# Side-chain swaps in a minibinder against a putative zinc ribbon domain-containing protein

The target is a putative zinc ribbon domain-containing protein.

Target sequence: MEQKICQSCGMPLEDEKDLGKNSDGSRSADYCCYCFSNGNFIKDETLEEMIESCIPFRISEDCPDAETARINMMSYMPNLKRWRKK

Starting minibinder sequence: GSSEGLSPAQLAAKMARTRKRINGGIAAYEKKFDEAFAKGDYRKAELALIDLEHYPKWKQYDYRKHKNHPHMQKVFATFDRVIAKFAAMLKAAQ

Co-folded model of the target and the binder:
Amino acid sequence: MEQKICQSCGMPLEDEKDLGKNSDGSRSADYCCYCFSNGNFIKDETLEEMIESCIPFRISEDCPDAETARINMMSYMPNLKRWRKK
Amino acid sequence: GSSEGLSPAQLAAKMARTRKRINGGIAAYEKKFDEAFAKGDYRKAELALIDLEHYPKWKQYDYRKHKNHPHMQKVFATFDRVIAKFAAMLKAAQ
């Protein structure tokens, strides 16, 4: 089964509780709860601002520094549903 | 790779460096929260808190093979303490 990712930040979505909420309380099909709540994106931000804020999230053993994290996010985040139209 | 053959001491040193790096990220969000809160910008403080809630979800995934390692458990305990502190501060300010 293909891993589903948040169409705003790229976080793997493994648990239903990590899904954001629409205005009617139903779970978002596309976005995590840290990006999307009550039918809206929580932050009014540019893609560049999102990438900068996510750098600490993406540093790990497989991605050991900020430059690598930034390059990785830039390789896929522009194509996510939230950012594609910009 | 080479990480599969680490002795317990070598693994502990690697996890300690990882904990130090993550604690640095936590401190950066703490600073962001504290600066906003001191100015009375509670919306901005709340956004920093949401980032702190988001951060451990990434780390739970990234380090899922080491989730029971003492250094990782201390990392998640630190997240829990800071998150609870800031949530209480925002609630009290209302």

All structures here are computed, so every effect on binding is a prediction rather than a measurement.

## Design 1

What happens when the starting binder has glutamine in place of Lys59 and leucine in place of Phe86?

Result: Predicted affinity increases. Lys59, on the binder's second helix, hydrogen-bonds to the backbone of target Phe57 and Ile59, and glutamine keeps only the first bond. Position 86, on the third helix, has no lasting target contact either way. Binder Ser3 gains a hydrogen bond to target Glu61, but other contacts disappear, so the gain has no clear explanation. Both swaps enter the parent sequence, the best so far, on which the next design builds.

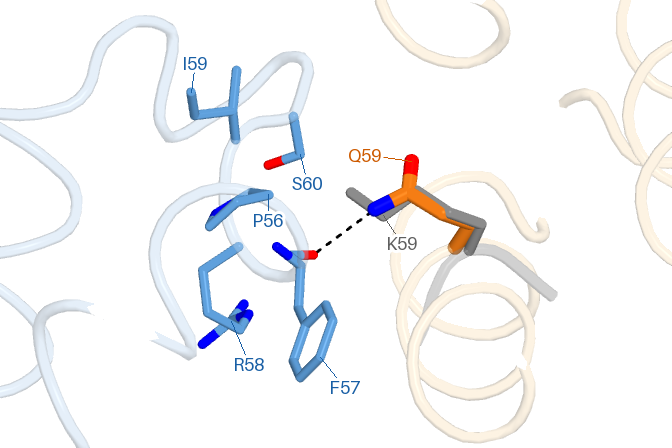
Glutamine (orange) in place of binder Lys59 (gray), with target residues Pro56 through Ser60 in blue. In every panel, a dashed line is a polar contact in that particular model; the description keeps to bonds found in a majority of the models.

## Design 2

What do you expect from threonine in place of Ser3 and glutamine in place of Glu53?

Result: Predicted affinity is about the same. Threonine, in the binder's opening loop, loses the hydrogen bond to target Glu61. Glutamine lies against target Tyr34 just as glutamate does, suggesting that this contact needs no negative charge. The parent sequence stays.

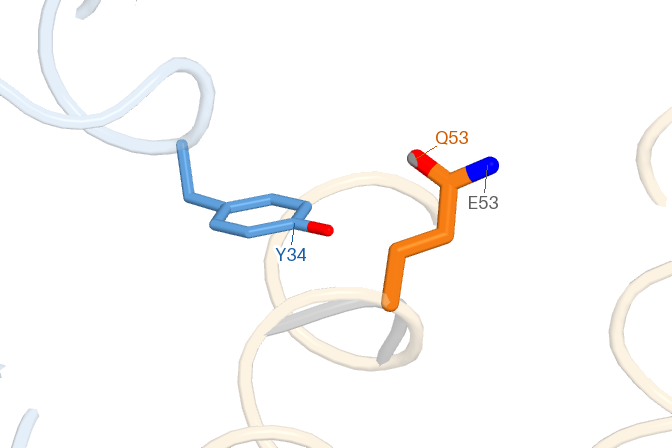
Glutamine in place of binder Glu53, shown with target Tyr34.

## Design 3

How does the binder fare with alanine in place of Ser2, asparagine in place of Gly25, glutamine in place of Glu53 and arginine in place of Pro56?

Result: The modelled interface improves. Binder Ala2 rests against target Glu61, which serine only grazes. Binder Asn25 brushes target Pro56, and Gln53 keeps the contact with target Tyr34. Binder position 56 makes no steady contact, but removing a proline may stabilize the second helix, which carries most of the interface. No single swap can be credited, and all four are carried forward.

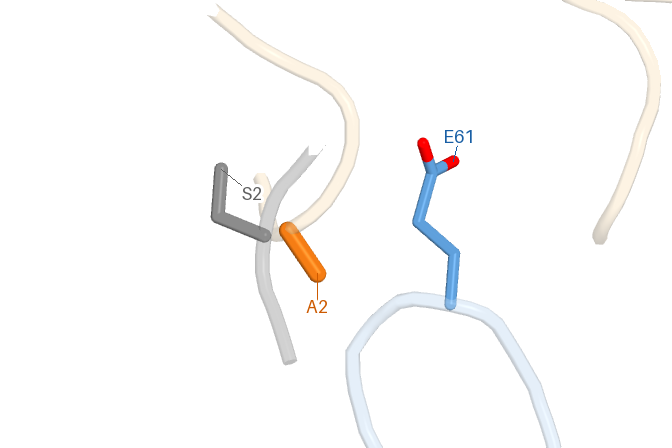
Alanine in place of binder Ser2, shown with target Glu61.

## Design 4

What follows from leucine in place of Arg43 and glutamate in place of Gln59?

Result: By the model, the design is about as likely to bind as the parent sequence. These second-helix swaps remove hydrogen bonds to the backbone of target Ile42 and Phe57, respectively. New salt bridges, from binder Lys14 to target Asp62 and binder Arg17 to target Glu61, may compensate. Neither swap is kept.

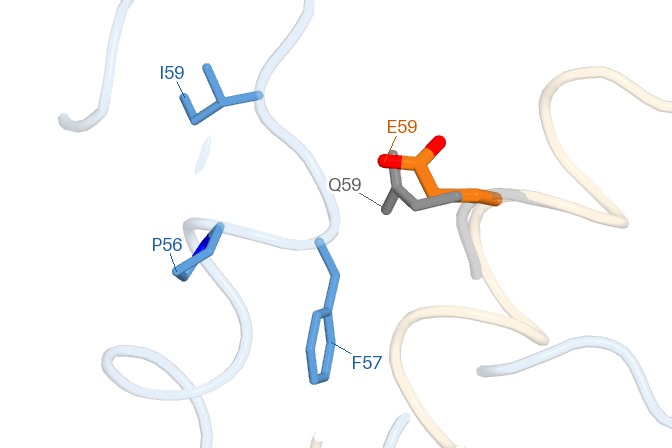
Glutamate in place of binder Gln59, with target Pro56, Phe57 and Ile59.

## Design 5

Suppose the second helix has tryptophan in place of Ile50 and asparagine in place of Tyr63: what changes?

Result: The design is predicted to bind more weakly. Tryptophan touches the same partners as isoleucine, target Tyr34 and Ile42, though its broad ring may fit them less well. Asparagine gives up the tyrosine's contact with target Ser60, and binder Ser3 and His66 lose hydrogen bonds to target Glu61, while salt bridges form nearby. Either swap could be responsible, and both are dropped.

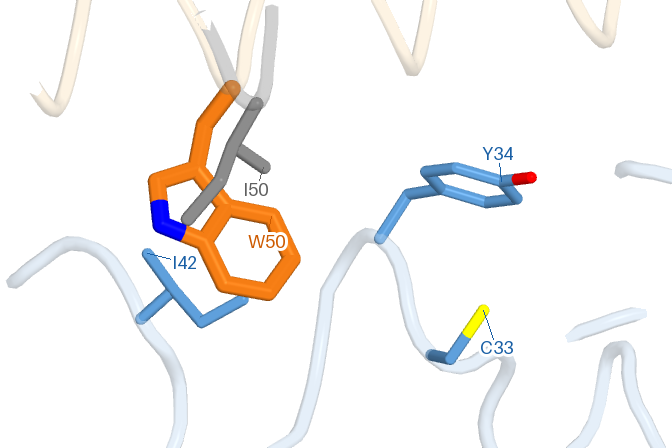
Tryptophan in place of binder Ile50, with target Cys33, Tyr34 and Ile42.

## Design 6

What is the effect of tyrosine in place of Lys14 and arginine in place of Tyr55?

Result: Predicted affinity decreases. Binder position 14, on the first helix, only skims the target with either side chain. Binder Tyr55 lies against target Pro56 and Phe57. Arginine still reaches the phenylalanine, touches target Cys54 and hydrogen-bonds to target Ser53, but leaves the proline. Binder His54 also loses target Phe57. New polar bonds may be a poor trade for ring packing on this nonpolar patch. The parent sequence stands.

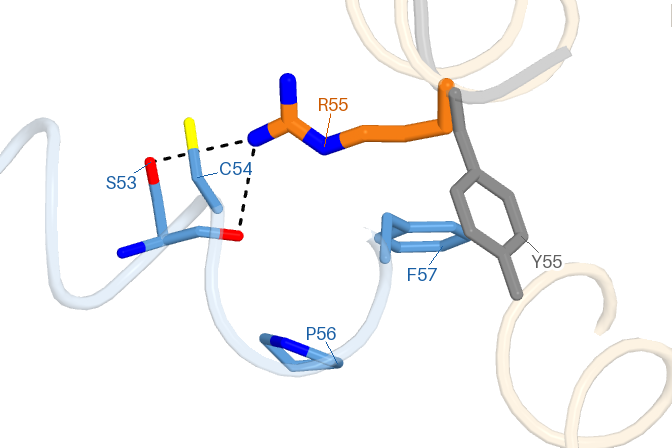
Arginine in place of binder Tyr55, with target Ser53, Cys54, Pro56 and Phe57.

## Design 7

Where do alanine in place of Arg21 and phenylalanine in place of Ile50 take the design?

Result: The modelled interface deteriorates. Binder Arg21 stretches from the first helix to target Ile59, a contact the short alanine loses. Phenylalanine keeps target Ile42 but loses target Tyr34, whereas isoleucine spans both. Each swap thus removes packing, which salt bridges gained elsewhere apparently cannot replace. Neither is retained.

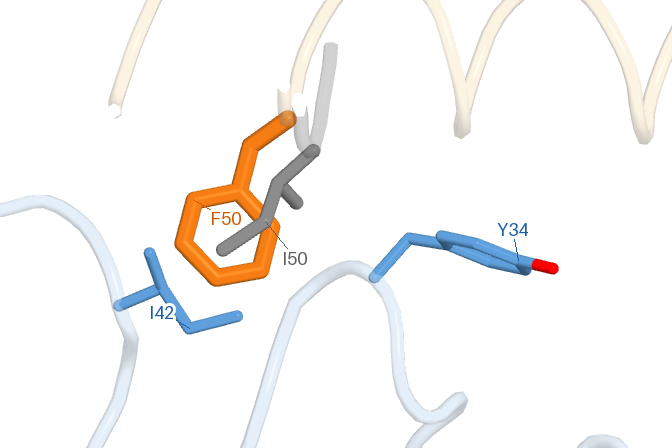
Phenylalanine in place of binder Ile50, with target Tyr34 and Ile42.

## Design 8

What comes of adding charges, with lysine in place of Ser3 and aspartate in place of Tyr63?

Result: Predicted affinity hardly moves. Lysine exchanges the serine's hydrogen bonds to target Glu61 for packing and a salt bridge, while aspartate loses the contact with target Ser60. Binder Arg64 and Lys65 gain salt bridges to target Glu14 and Asp62. Since binder Tyr63 can go without an evident net cost, the tryptophan becomes the likelier cause of the decline in design 5. The parent sequence is unchanged.

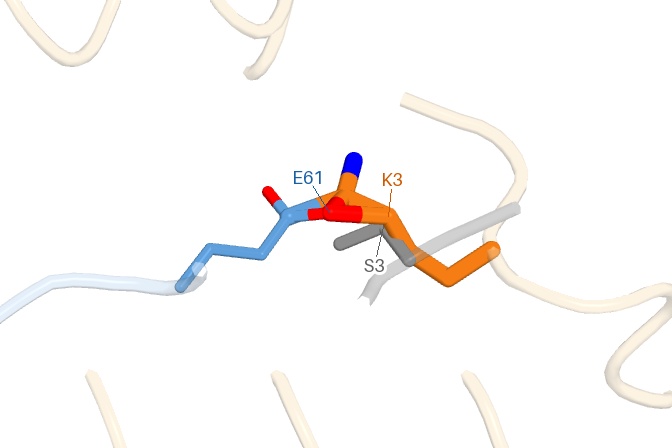
Lysine in place of binder Ser3, shown with target Glu61.

## Design 9

How would you judge phenylalanine in place of Tyr55 together with glutamate in place of Trp58?

Result: The design is roughly level with the parent sequence by the score. Phenylalanine preserves the packing against target Pro56 and Phe57, so the hydroxyl seems dispensable. Binder Trp58 covers target Cys9 through Pro12, plus target Phe57 and Arg58, while glutamate retains only target Met11 and Phe57. New salt bridges, from binder Arg17 to target Glu61 and binder Lys57 to target Asp15, may help, but the contacts do not fully explain why so large a loss is tolerated. The swaps are set aside.

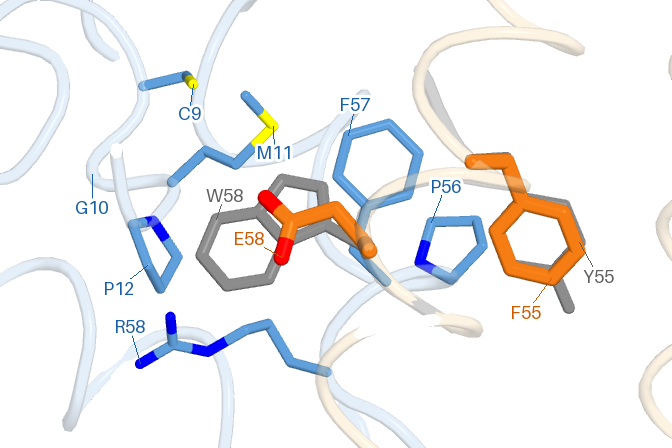
Glutamate in place of binder Trp58 and phenylalanine in place of binder Tyr55, with target Cys9 through Pro12 and Pro56 through Arg58.

## Design 10

What about histidine in place of Asn25, glutamine in place of Tyr29, glutamate in place of Asp51 and phenylalanine in place of Tyr61?

Result: The modelled interface holds steady. On the first helix, histidine settles against target Pro56, while glutamine loses contacts that were already faint. The second-helix swaps conserve their chemistry: glutamate keeps the salt bridge to target Lys43, and phenylalanine keeps a ring against target Pro12 and Glu14. None is carried forward.

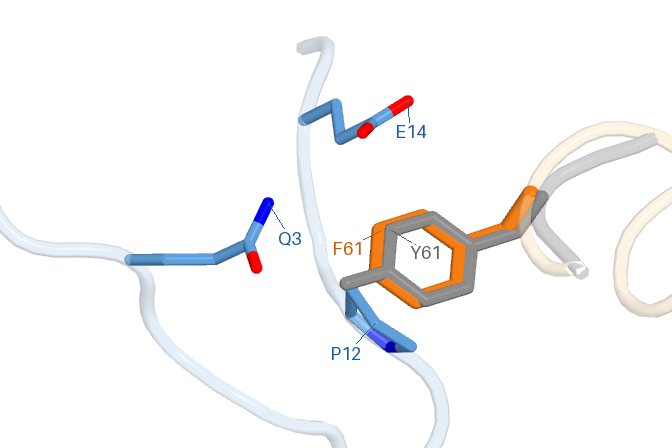
Phenylalanine in place of binder Tyr61, with target Gln3, Pro12 and Glu14.

## Design 11

What do you predict for leucine in place of Ser3, lysine in place of Arg21, methionine in place of Ile50 and phenylalanine in place of His54?

Result: Predicted affinity decreases sharply. Leucine touches target Glu61 without the serine's hydrogen bonds, and lysine scarcely reaches target Ile59. Methionine loses target Tyr34, as does binder Gln53. Phenylalanine keeps the histidine's partners, target Cys9, Tyr34 and Phe57, and adds target Met11. Binder Arg43 also loses its bond to the backbone of target Ile42. Several losses probably add up, and all four swaps are discarded.

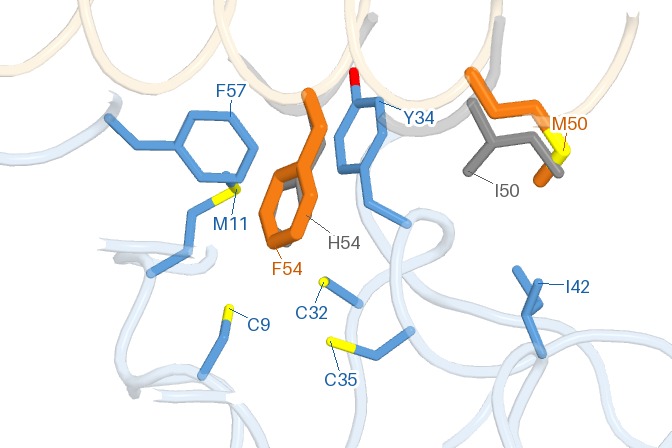
Phenylalanine in place of binder His54 and methionine in place of binder Ile50, with target residues including Cys9, Met11, Tyr34, Ile42 and Phe57.

## Design 12

How does the design respond to glutamate in place of Ile50, phenylalanine in place of Gln59, glutamate in place of Asp62 and asparagine in place of Tyr63?

Result: It is far less likely to bind, by the model. Binder Glu50 makes only glancing contact with target Tyr34 and Ile42, plausibly because a charge suits this nonpolar surface poorly. Phenylalanine forfeits the hydrogen bond to the backbone of target Phe57. Binder Glu62 preserves a salt bridge with target Arg58, but both it and binder Asn63 lose target Ser60. The parent sequence remains.

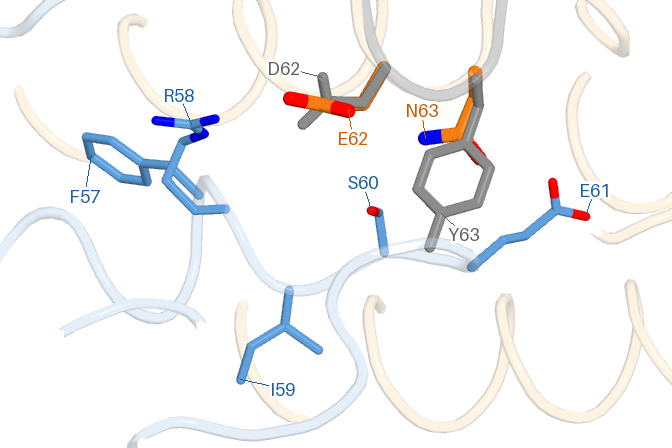
Glutamate in place of binder Asp62 and asparagine in place of binder Tyr63, with target Phe57 through Glu61.

## Design 13

What happens with serine in place of Ala2 and valine in place of Lys14?

Result: The design is predicted to bind more tightly. The restored serine hydrogen-bonds to target Asp62 through both backbone and side chain. Valine sits against target Glu61, which lysine only brushes. That glutamate also gains a salt bridge from binder Arg17, while losing hydrogen bonds from binder Ser3 and His66. The starting binder has Ser2 without its new bonds, so they probably depend on the surrounding changes. Both swaps join the parent sequence.

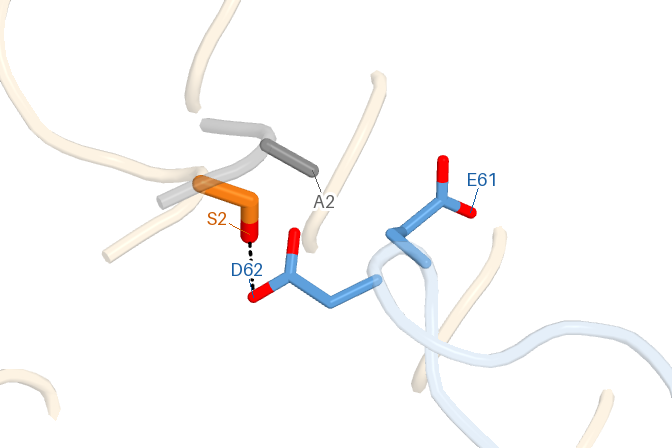
Serine in place of binder Ala2, with target Glu61 and Asp62.

## Design 14

What is your guess for asparagine in place of Ser2 and threonine in place of Tyr61?

Result: There is little change in predicted affinity. Asparagine loses the hydrogen bonds to target Asp62, and the small threonine only grazes target Pro12 and Glu14. Binder Arg64 forms a salt bridge with target Glu14, which may offset these losses. Neither swap is adopted.

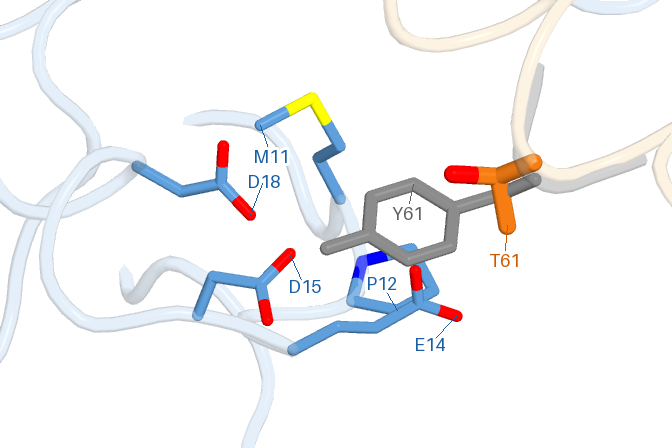
Threonine in place of binder Tyr61, with target Met11, Pro12, Glu14, Asp15 and Asp18.

## Design 15

How do glutamate in place of Gln10, alanine in place of Val14, methionine in place of Gln59 and histidine in place of Gln60 play out?

Result: By the score, the design is comparable to the parent sequence. Binder positions 10 and 60 have no persistent target contact before or after. Alanine still meets target Glu61, so a small side chain seems sufficient there. Methionine replaces the hydrogen bond to target Phe57 with packing against the same residue. The parent sequence is kept.

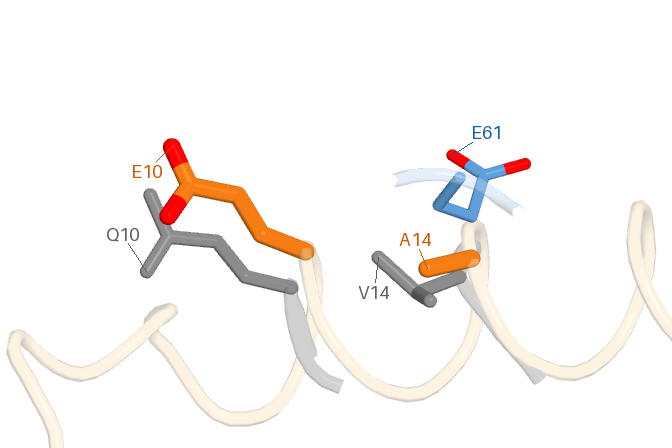
Alanine in place of binder Val14 and glutamate in place of binder Gln10, shown with target Glu61.

## Design 16

What do we get from phenylalanine in place of both Arg17 and Arg21, with glutamate in place of both Gln53 and Tyr63?

Result: The modelled interface deteriorates. Binder Phe17 loses the salt bridge to target Glu61. Binder Phe21 still touches target Ile59 but cannot hydrogen-bond to its backbone as arginine does. The glutamates keep the existing contact with target Tyr34 and the faint one with target Ser60. Elsewhere, binder Ser2 loses its bonds to target Asp62, and binder Ile50 leaves target Ile42. Every swap makes the binder more negative, which may be unfavorable near the target's acidic loop. None survives.

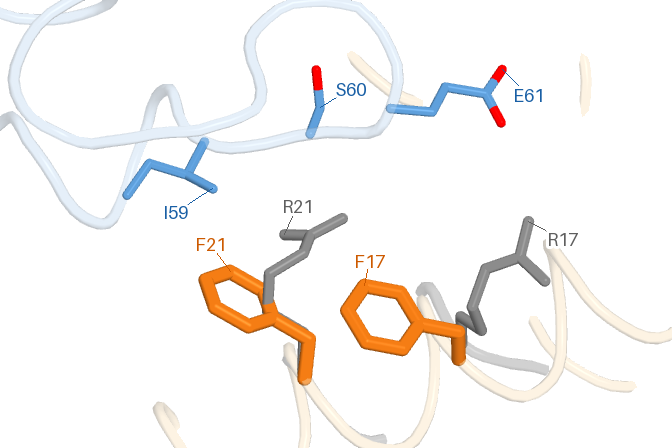
Phenylalanine in place of binder Arg21 and Arg17, with target Ile59, Ser60 and Glu61.

## Design 17

What results from glycine in place of Asn25 and methionine in place of Gln59?

Result: Predicted affinity stays about where it is. Glycine gives up only a light touch on target Pro56, suggesting that binder Asn25 is not essential. Methionine again substitutes packing for a hydrogen bond at target Phe57, and binder Tyr55 slips off target Pro56. The swaps are not kept.

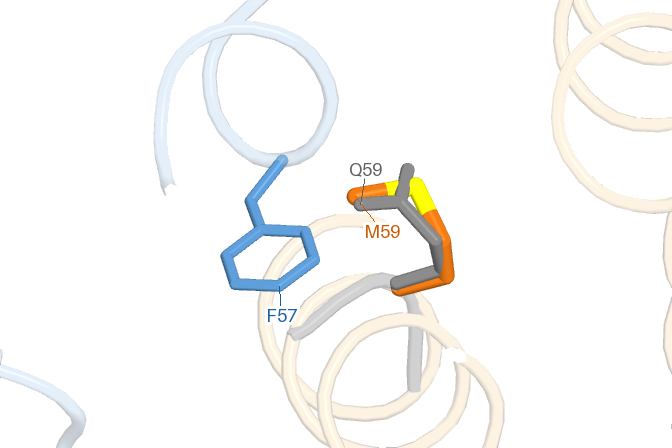
Methionine in place of binder Gln59, shown with target Phe57.

## What the target wants from a binder

The best overall is design 13, which is far superior to the starting binder by the score and has a confidently predicted interface. It carries valine in place of Lys14, asparagine in place of Gly25, glutamine in place of Glu53, arginine in place of Pro56, glutamine in place of Lys59 and leucine in place of Phe86.

Final sequence: GSSEGLSPAQLAAVMARTRKRINGNIAAYEKKFDEAFAKGDYRKAELALIDLQHYRKWQQYDYRKHKNHPHMQKVFATFDRVIAKLAAMLKAAQ

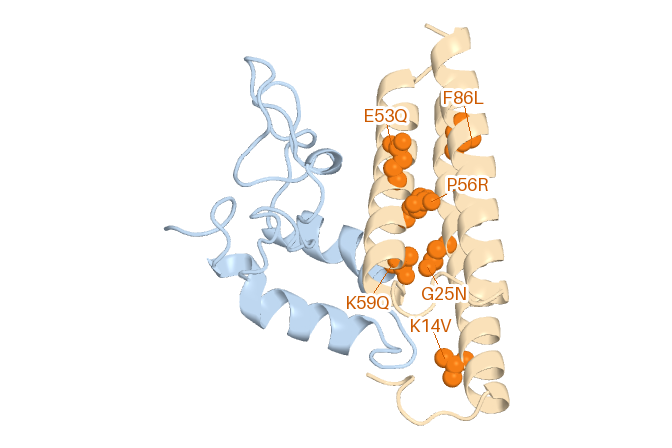
The whole final complex, with the target pale blue, the binder pale orange and side chains that differ from the start as orange spheres.

Because the swaps always come in groups, preferences at single positions are inferences. The predictions favor a second helix that covers the target's nonpolar patches. The strongest case is binder Ile50, a branched, medium-sized side chain spanning target Tyr34 and Ile42: every design that replaces it fares worse. They also favor an aromatic ring at binder position 55, against target Pro56 and Phe57. Binder His54 is worth retaining, although its role is not isolated.

Around this core, the favored model pairs binder Asp51 with target Lys43, binder Lys57 with target Asp18, and binder Asp62 with target Arg58. Along the target loop from Ile59 to Asp62, the predictions favor binder Arg21 for its reach and backbone hydrogen bond, binder Arg17 for its positive charge, and a small nonpolar residue at binder position 14.

There is latitude at binder position 59, where glutamine, glutamate and methionine appear in comparable designs. Even binder Trp58 and Tyr61 can be replaced in designs that gain salt bridges elsewhere. The predictions argue against aromatic, flexible or charged replacements for binder Ile50, arginine at binder position 55, removing the first helix's interface arginines while adding negative charge, and, more tentatively, a proline within the second helix.